# Shaping an antibody against an HMA domain

The starting design is an antibody Fv modelled against an HMA domain-containing protein from Cytophagales.

Target sequence: MDKQIKFKTNVKCGACVAGITPAMDNLKAKHWEVDLTSPDRILTVQGEIKPEEIKAALDRSGYKGESI

Starting design: VH: QVQLLESGGKLVKPGGSLRLSCAASGFTGSSYGDIWIRQAPGKGLEWISYINKDGSYTIYADSLMGRFTISRDNAKNSLYLQMNSLRTEDTAVYYCARDDLYYNSGSGPSPYSRHWGQGTLVTVSS VL: DIVMTQSPLSLPVTPGEPASISCRSSQSDDDGDGVDELEWYLQKPGQSPQLLIYLASRRASGVPDRFSGSGSGTDFTLKISRVEAEDAGVYYCMQYDDLRQTFGGGTKVEIK

All structures and binding effects here come from computation, not experiment. H: and L: mark the binder's heavy and light chains, and residues without a prefix belong to the target. Numbering is sequential along each chain, not by an antibody scheme.

The Fv sits over the target helix that begins at G14. H:Y112, H:L101, L:Y54 and L:L55 cover G14, A15 and A18 between them, while H:Y32 touches V17 and loop residue L36. H:N52 and H:Y57 meet T37. Along the neighbouring loops, L:Y96 rests on C13, L:E37 spans K12, C13 and C16, and L:V35 lies against G62 and Y63. Salt bridges join L:D31 to K12 and L:D98 to R41.

Each variant is made from the incumbent, the best design so far, and compared with it.

## 1. H:Y50F/L:L99G

What happens when CDR-H2 loses a hydroxyl and CDR-L3 loses a side chain?

Prediction: The variant is much less likely to bind, by the model, and the starting design stays. H:Y50 only grazes T37, and L:L99 lightly brushes K12, L36 and T37, yet the variant has no reliable pose. Such slight contacts do not explain the loss. Glycine might loosen CDR-L3, but neither replacement is tested alone.

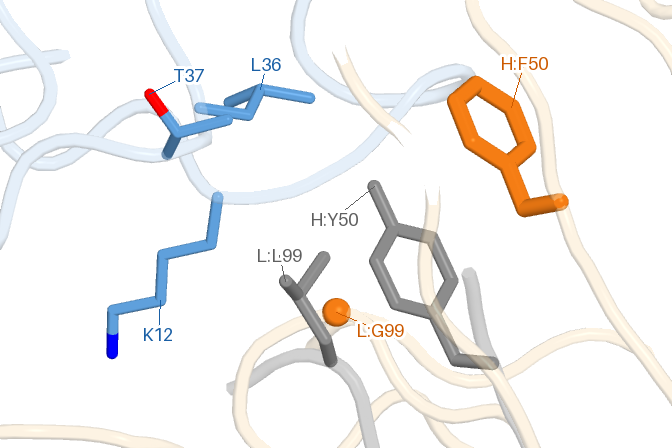
L:L99G and H:Y50F near target K12, L36 and T37, with old side chains gray, new ones orange and target residues blue. In every panel, a dashed line is a polar contact in that particular model; the description keeps to bonds found in a majority of the models.

## 2. H:Y57H/L:R58L

How does the design respond to a smaller ring in CDR-H2 and one less charge in CDR-L2?

Prediction: Predicted affinity is about unchanged, and the incumbent stays. Histidine lies against T37 as tyrosine does, while leucine gives up the arginine's faint contact with A18 and G19. Both positions seem to have some latitude, unless the effects cancel.

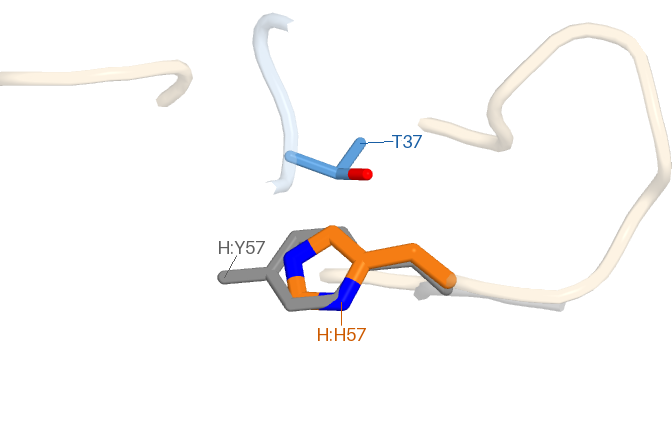
H:Y57H beside target T37.

## 3. H:Y103I

What follows from trading an aromatic ring for a branched side chain in CDR-H3?

Prediction: The variant is predicted to bind more tightly and becomes the incumbent. The tyrosine has no lasting contact, whereas isoleucine settles against target T21 and W32. Next door, H:N104 gains hydrogen bonds to D25 and H31, and H:Y32 now reaches G14. The compact hydrophobic side chain probably lets this loop lie closer to the target.

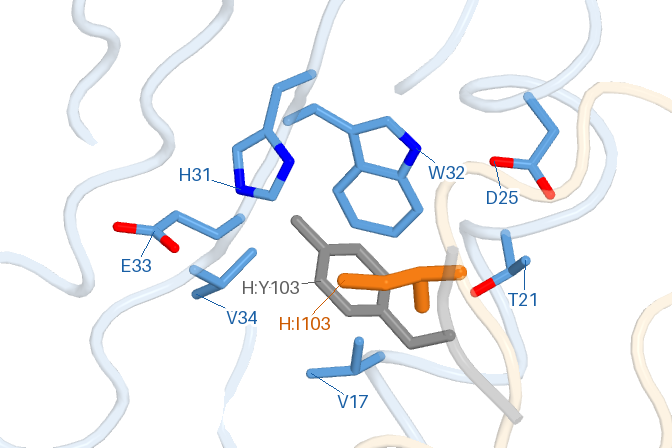
H:Y103I with target V17, T21, D25 and H31 through V34.

## 4. L:Y96W

What does a larger aromatic ring do in CDR-L3?

Prediction: Predicted affinity decreases sharply, so the replacement is dropped. Either ring rests on C13, but three contacts disappear elsewhere: H:Y32 with G14, H:N104 with H31, and L:L55 with C16. The bulkier indole may disturb how the surrounding loops sit.

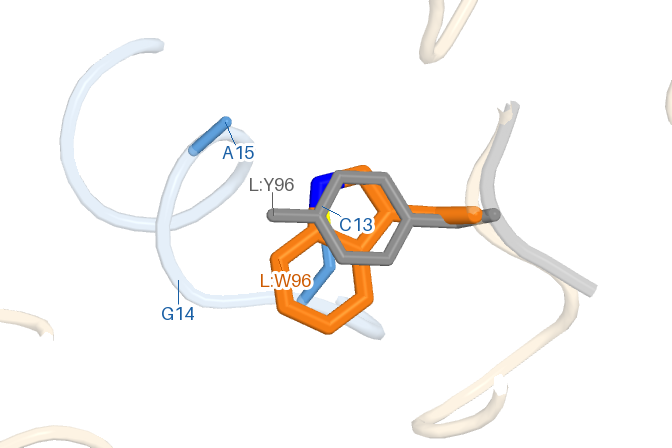
L:Y96W near target C13, G14 and A15.

## 5. L:G32W/L:G34M/L:Q101M

Suppose two CDR-L1 glycines acquire large side chains, and a CDR-L3 glutamine becomes methionine. Which way does the design move?

Prediction: Predicted affinity increases, and all three replacements carry forward. L:G32 only skims K64, but tryptophan spreads over K8, T9, N10, K64, G65 and E66, with a backbone hydrogen bond to N10. L:M34 just reaches N10, and position L:101 stays clear of the target.

L:D31 and L:D33 add backbone hydrogen bonds to K64 and K12, respectively. L:V35 exchanges G62 for K12, and L:E37 loses C16. A flat indole suits a strand surface made of backbone and the nonpolar stems of long side chains, although this variant alone cannot divide the credit.

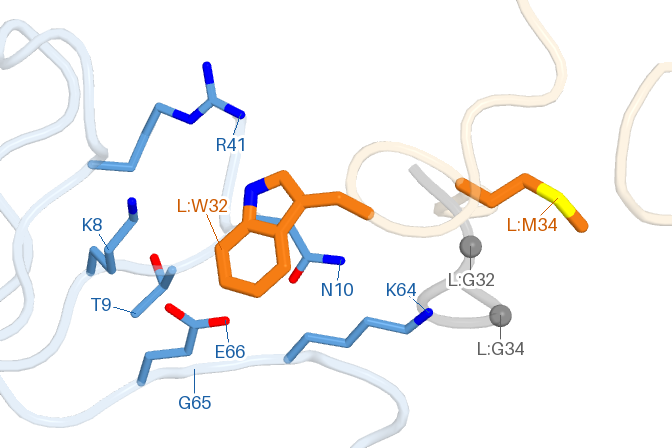
L:G32W and L:G34M near target K8 through N10, R41 and K64 through E66, with the old binder laid onto the new pose.

## 6. L:Y96W

How does this replacement fare alongside the remodelled CDR-L1?

Prediction: The variant is predicted to bind much more weakly and is set aside. The C13 contact persists, but H:N104 comes away from target H31 and W32. Once more the losses lie on the other chain, which suggests an indirect effect.

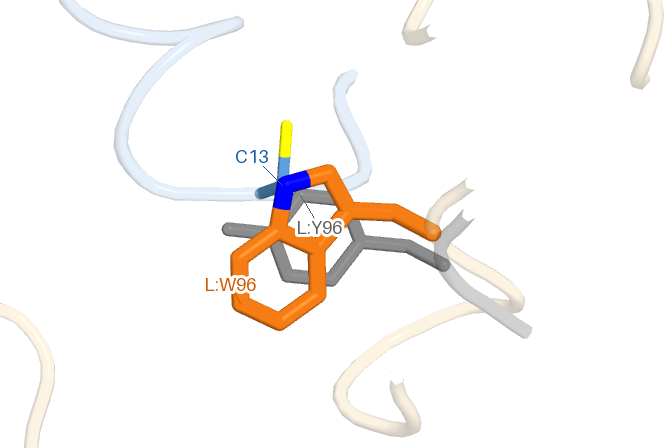
L:Y96W beside target C13.

## 7. H:Y32L/L:D31V/L:L99P

What if leucine enters CDR-H1, valine CDR-L1 and proline CDR-L3?

Prediction: By the model, binding becomes far less likely, and the incumbent stands. In the incumbent, H:Y32 covers G14, V17 and L36, L:D31 makes a backbone hydrogen bond to K64, and L:L99 lies on L36 and T37. The variant finds no dependable pose. Removing a ring, removing a charge or constraining a backbone could each contribute.

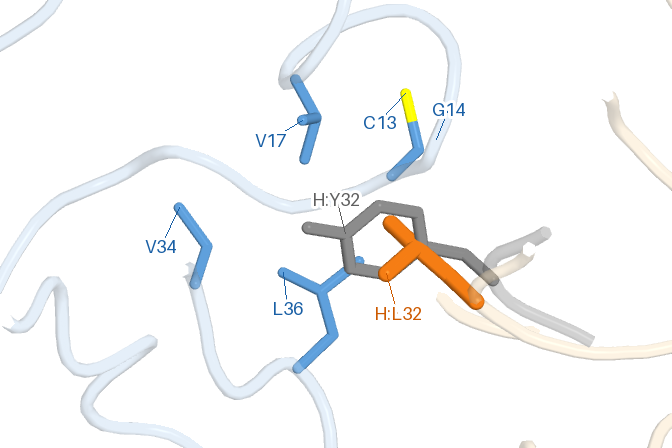
H:Y32L among target C13, G14, V17, V34 and L36.

## 8. H:Y57F/H:I103Y

What comes of phenylalanine in CDR-H2 together with the original tyrosine in CDR-H3?

Prediction: There is a large decrease in predicted affinity, and neither replacement is kept. Phenylalanine preserves the T37 contact. Tyrosine at H:103, however, loses isoleucine's hold on target T21 and W32, and H:N104 loses its contacts with D25, H31 and W32. This mirrors variant 3, making the reversion the likelier cause.

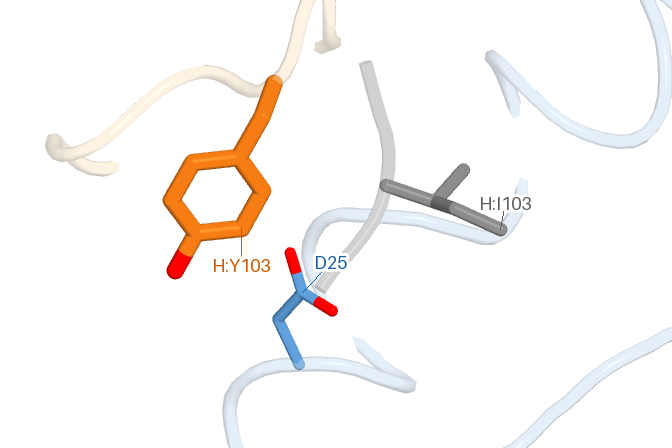
H:I103Y near target D25, with the old binder laid onto the new pose.

## 9. H:Y57L/H:Y112R

How do leucine and arginine compare with tyrosines in CDR-H2 and CDR-H3?

Prediction: The model makes this variant much less likely to bind, so the incumbent remains. H:Y57 normally meets T37, and H:Y112 lies across G14, A15 and A18; without them, no trustworthy pose emerges. Glycine and alanine offer a ring a close, nonpolar surface but give arginine no countercharge. That mismatch is a plausible cause, though the leucine may share responsibility.

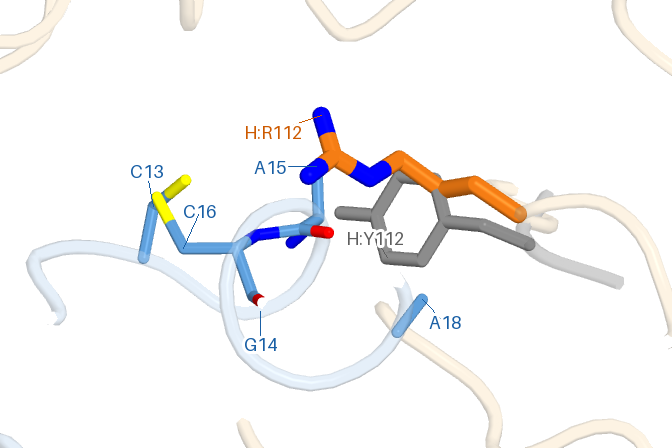
H:Y112R near target C13 through C16 and A18, with the variant laid onto the earlier design's pose.

## 10. H:S110T/L:Y54K

What is the effect of an extra methyl in CDR-H3 and a lysine in the light-chain framework?

Prediction: Predicted affinity decreases steeply, and the variant is discarded. Serine sits against T21, while threonine hardly reaches it. Lysine abandons the tyrosine's contact with A15. The pose shifts, and H:N104 parts from target D25, H31 and W32. A flexible, charged side chain is probably a poor partner for alanine, but threonine's branch could also unsettle CDR-H3.

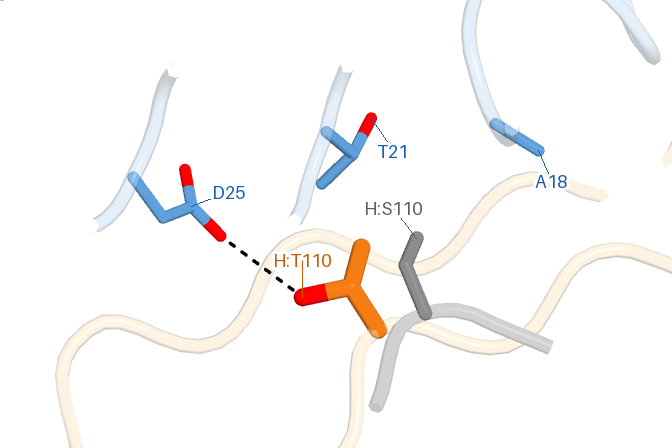
H:S110T near target A18, T21 and D25.

## 11. L:W32L/L:D33Y

What happens if the aromatic ring in CDR-L1 moves one position along?

Prediction: The variant is predicted to bind more weakly and does not displace the incumbent. Leucine retains none of tryptophan's contacts with the two strands. Tyrosine touches N10 and K12 and hydrogen-bonds to K12, but gives up the aspartate's salt bridge with R41. L:D31 also loses K64, and L:V35 loses K12. The new ring apparently cannot make up for these losses.

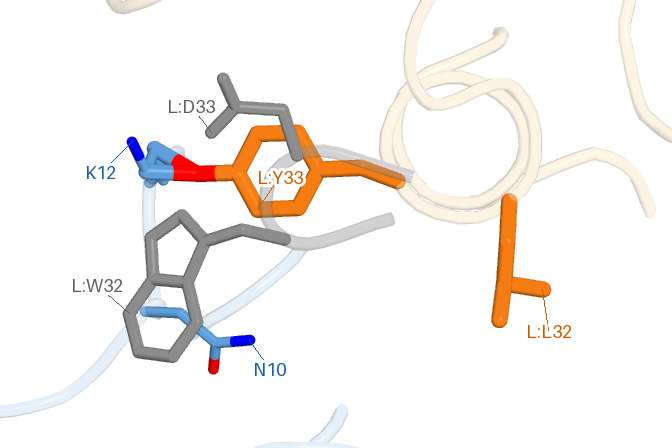
L:W32L and L:D33Y near target N10 and K12, with the old binder laid onto the new pose.

## 12. H:R114M/L:Y96W

How does the CDR-L3 tryptophan behave when paired with methionine in CDR-H3?

Prediction: This pair is predicted to bind more tightly, and it becomes the incumbent. Neither arginine nor methionine at H:114 holds a target contact, and L:96 rests on C13 as before, so the contacts do not explain the gain. L:Y96W alone is strongly unfavorable twice, which suggests that methionine changes how the Fv accommodates it. H:R114M is never tested alone.

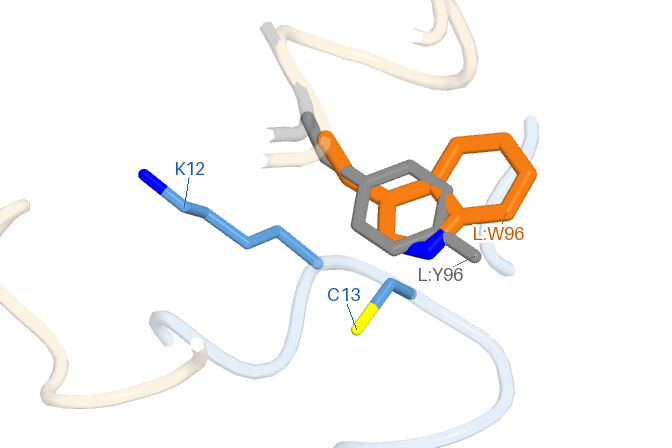
L:Y96W near target K12 and C13.

## 13. H:Y32P

What does proline do in place of the CDR-H1 tyrosine?

Prediction: Predicted affinity decreases, and tyrosine stays. In the incumbent, its ring touches V17 and L36 while it hydrogen-bonds to the backbone of V34. Proline keeps only L36, and a new contact between H:L101 and G14 does not compensate. The site seems to reward both tyrosine's reach and its hydroxyl.

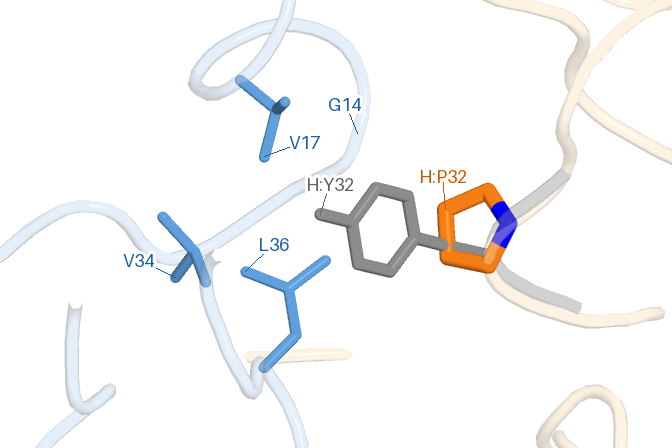
H:Y32P among target G14, V17, V34 and L36.

## 14. L:W32G

What happens when this CDR-L1 position alone returns to glycine?

Prediction: Weaker binding is predicted, so tryptophan is retained. Its broad coverage of the strands dwindles to glancing contacts with N10 and K64. L:M34 gains a backbone hydrogen bond with G62, and L:V35 moves from K12 back to G62. This single replacement isolates tryptophan's contribution and supports its part in the gain of variant 5.

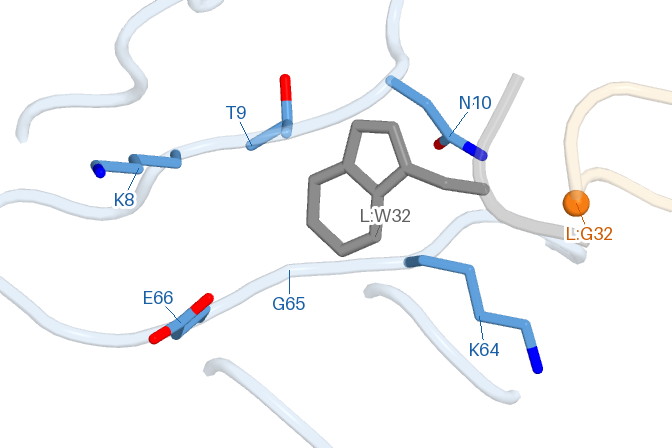
L:W32G against target K8 through N10 and K64 through E66.

## 15. H:Y32I/L:W32G/L:W96Y

What results from isoleucine in CDR-H1 plus two light-chain reversions?

Prediction: The variant is predicted to bind more weakly, leaving the incumbent in place. Isoleucine reaches G14 and L36 but misses V17 and the hydrogen bond to V34. Glycine only brushes K64, and tyrosine keeps C13. On K12, a salt bridge from L:D29 appears as the L:V35 contact goes. Since L:W32G is unfavorable by itself, the other two replacements cannot be judged separately.

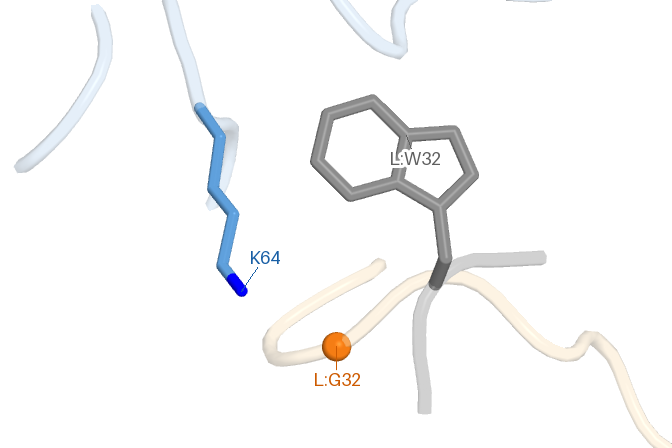
L:W32G near target K64, with the old binder laid onto the new pose.

## 16. H:I103Y/L:W32D/L:W96Y

How does aspartate in CDR-L1 fare with two original tyrosines restored?

Prediction: Predicted affinity decreases greatly, and the incumbent holds. H:I103, by now only lightly touching T21 and D25, gives way to a tyrosine resting on D25. L:Y96 keeps C13. Aspartate scarcely reaches N10, leaving the strands uncovered. L:D33 gains a salt bridge with K12, while L:V35 loses that residue. Charge pairing does not appear to replace the indole's broad contact, although the three effects are entangled.

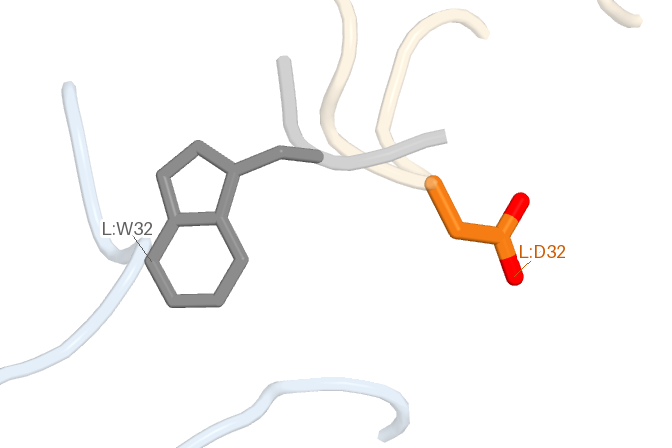
L:W32D, with the old binder laid onto the new pose and no target residue close enough to draw.

## What this target wants

The best design overall is variant 12, carrying H:Y103I/H:R114M/L:G32W/L:G34M/L:Y96W/L:Q101M. It has a confidently modelled interface and is predicted to bind much more tightly than the start.

Final design: VH: QVQLLESGGKLVKPGGSLRLSCAASGFTGSSYGDIWIRQAPGKGLEWISYINKDGSYTIYADSLMGRFTISRDNAKNSLYLQMNSLRTEDTAVYYCARDDLYINSGSGPSPYSMHWGQGTLVTVSS VL: DIVMTQSPLSLPVTPGEPASISCRSSQSDDDWDMVDELEWYLQKPGQSPQLLIYLASRRASGVPDRFSGSGSGTDFTLKISRVEAEDAGVYYCMQWDDLRMTFGGGTKVEIK

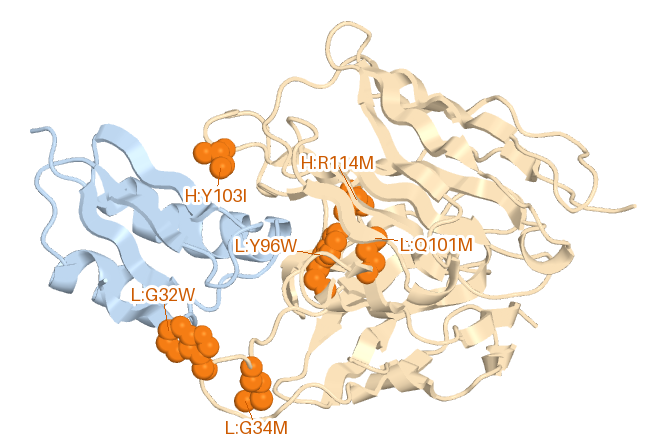
The final complex, with the target pale blue, the binder pale orange and side chains that differ from the start as orange spheres.

The predictions favor broad aromatic contact. The clearest cases are tryptophan at L:32, across the K8–N10 and K64–E66 surfaces, and tyrosine at H:32, reaching V17, L36 and the backbone of V34. Smaller residues at either position appear only in variants with lower predicted affinity.

Over the helix, the favored design keeps the rings of H:Y112 and L:Y54, supported by H:L101 and L:L55. Around the loops, L:L99 covers L36 and T37, H:N52 and H:Y57 meet T37, L:V35 touches K12 and Y63, L:E37 meets C13 and C16, and L:D98 pairs with R41. Isoleucine is preferred to tyrosine at H:103, though its direct contact is slight in the end. Tryptophan at L:96, on C13, is favored only in the company of H:M114.

On evidence from combined replacements, the predictions also argue against positive charges facing the glycine- and alanine-rich helix, and against glycine or proline at L:99.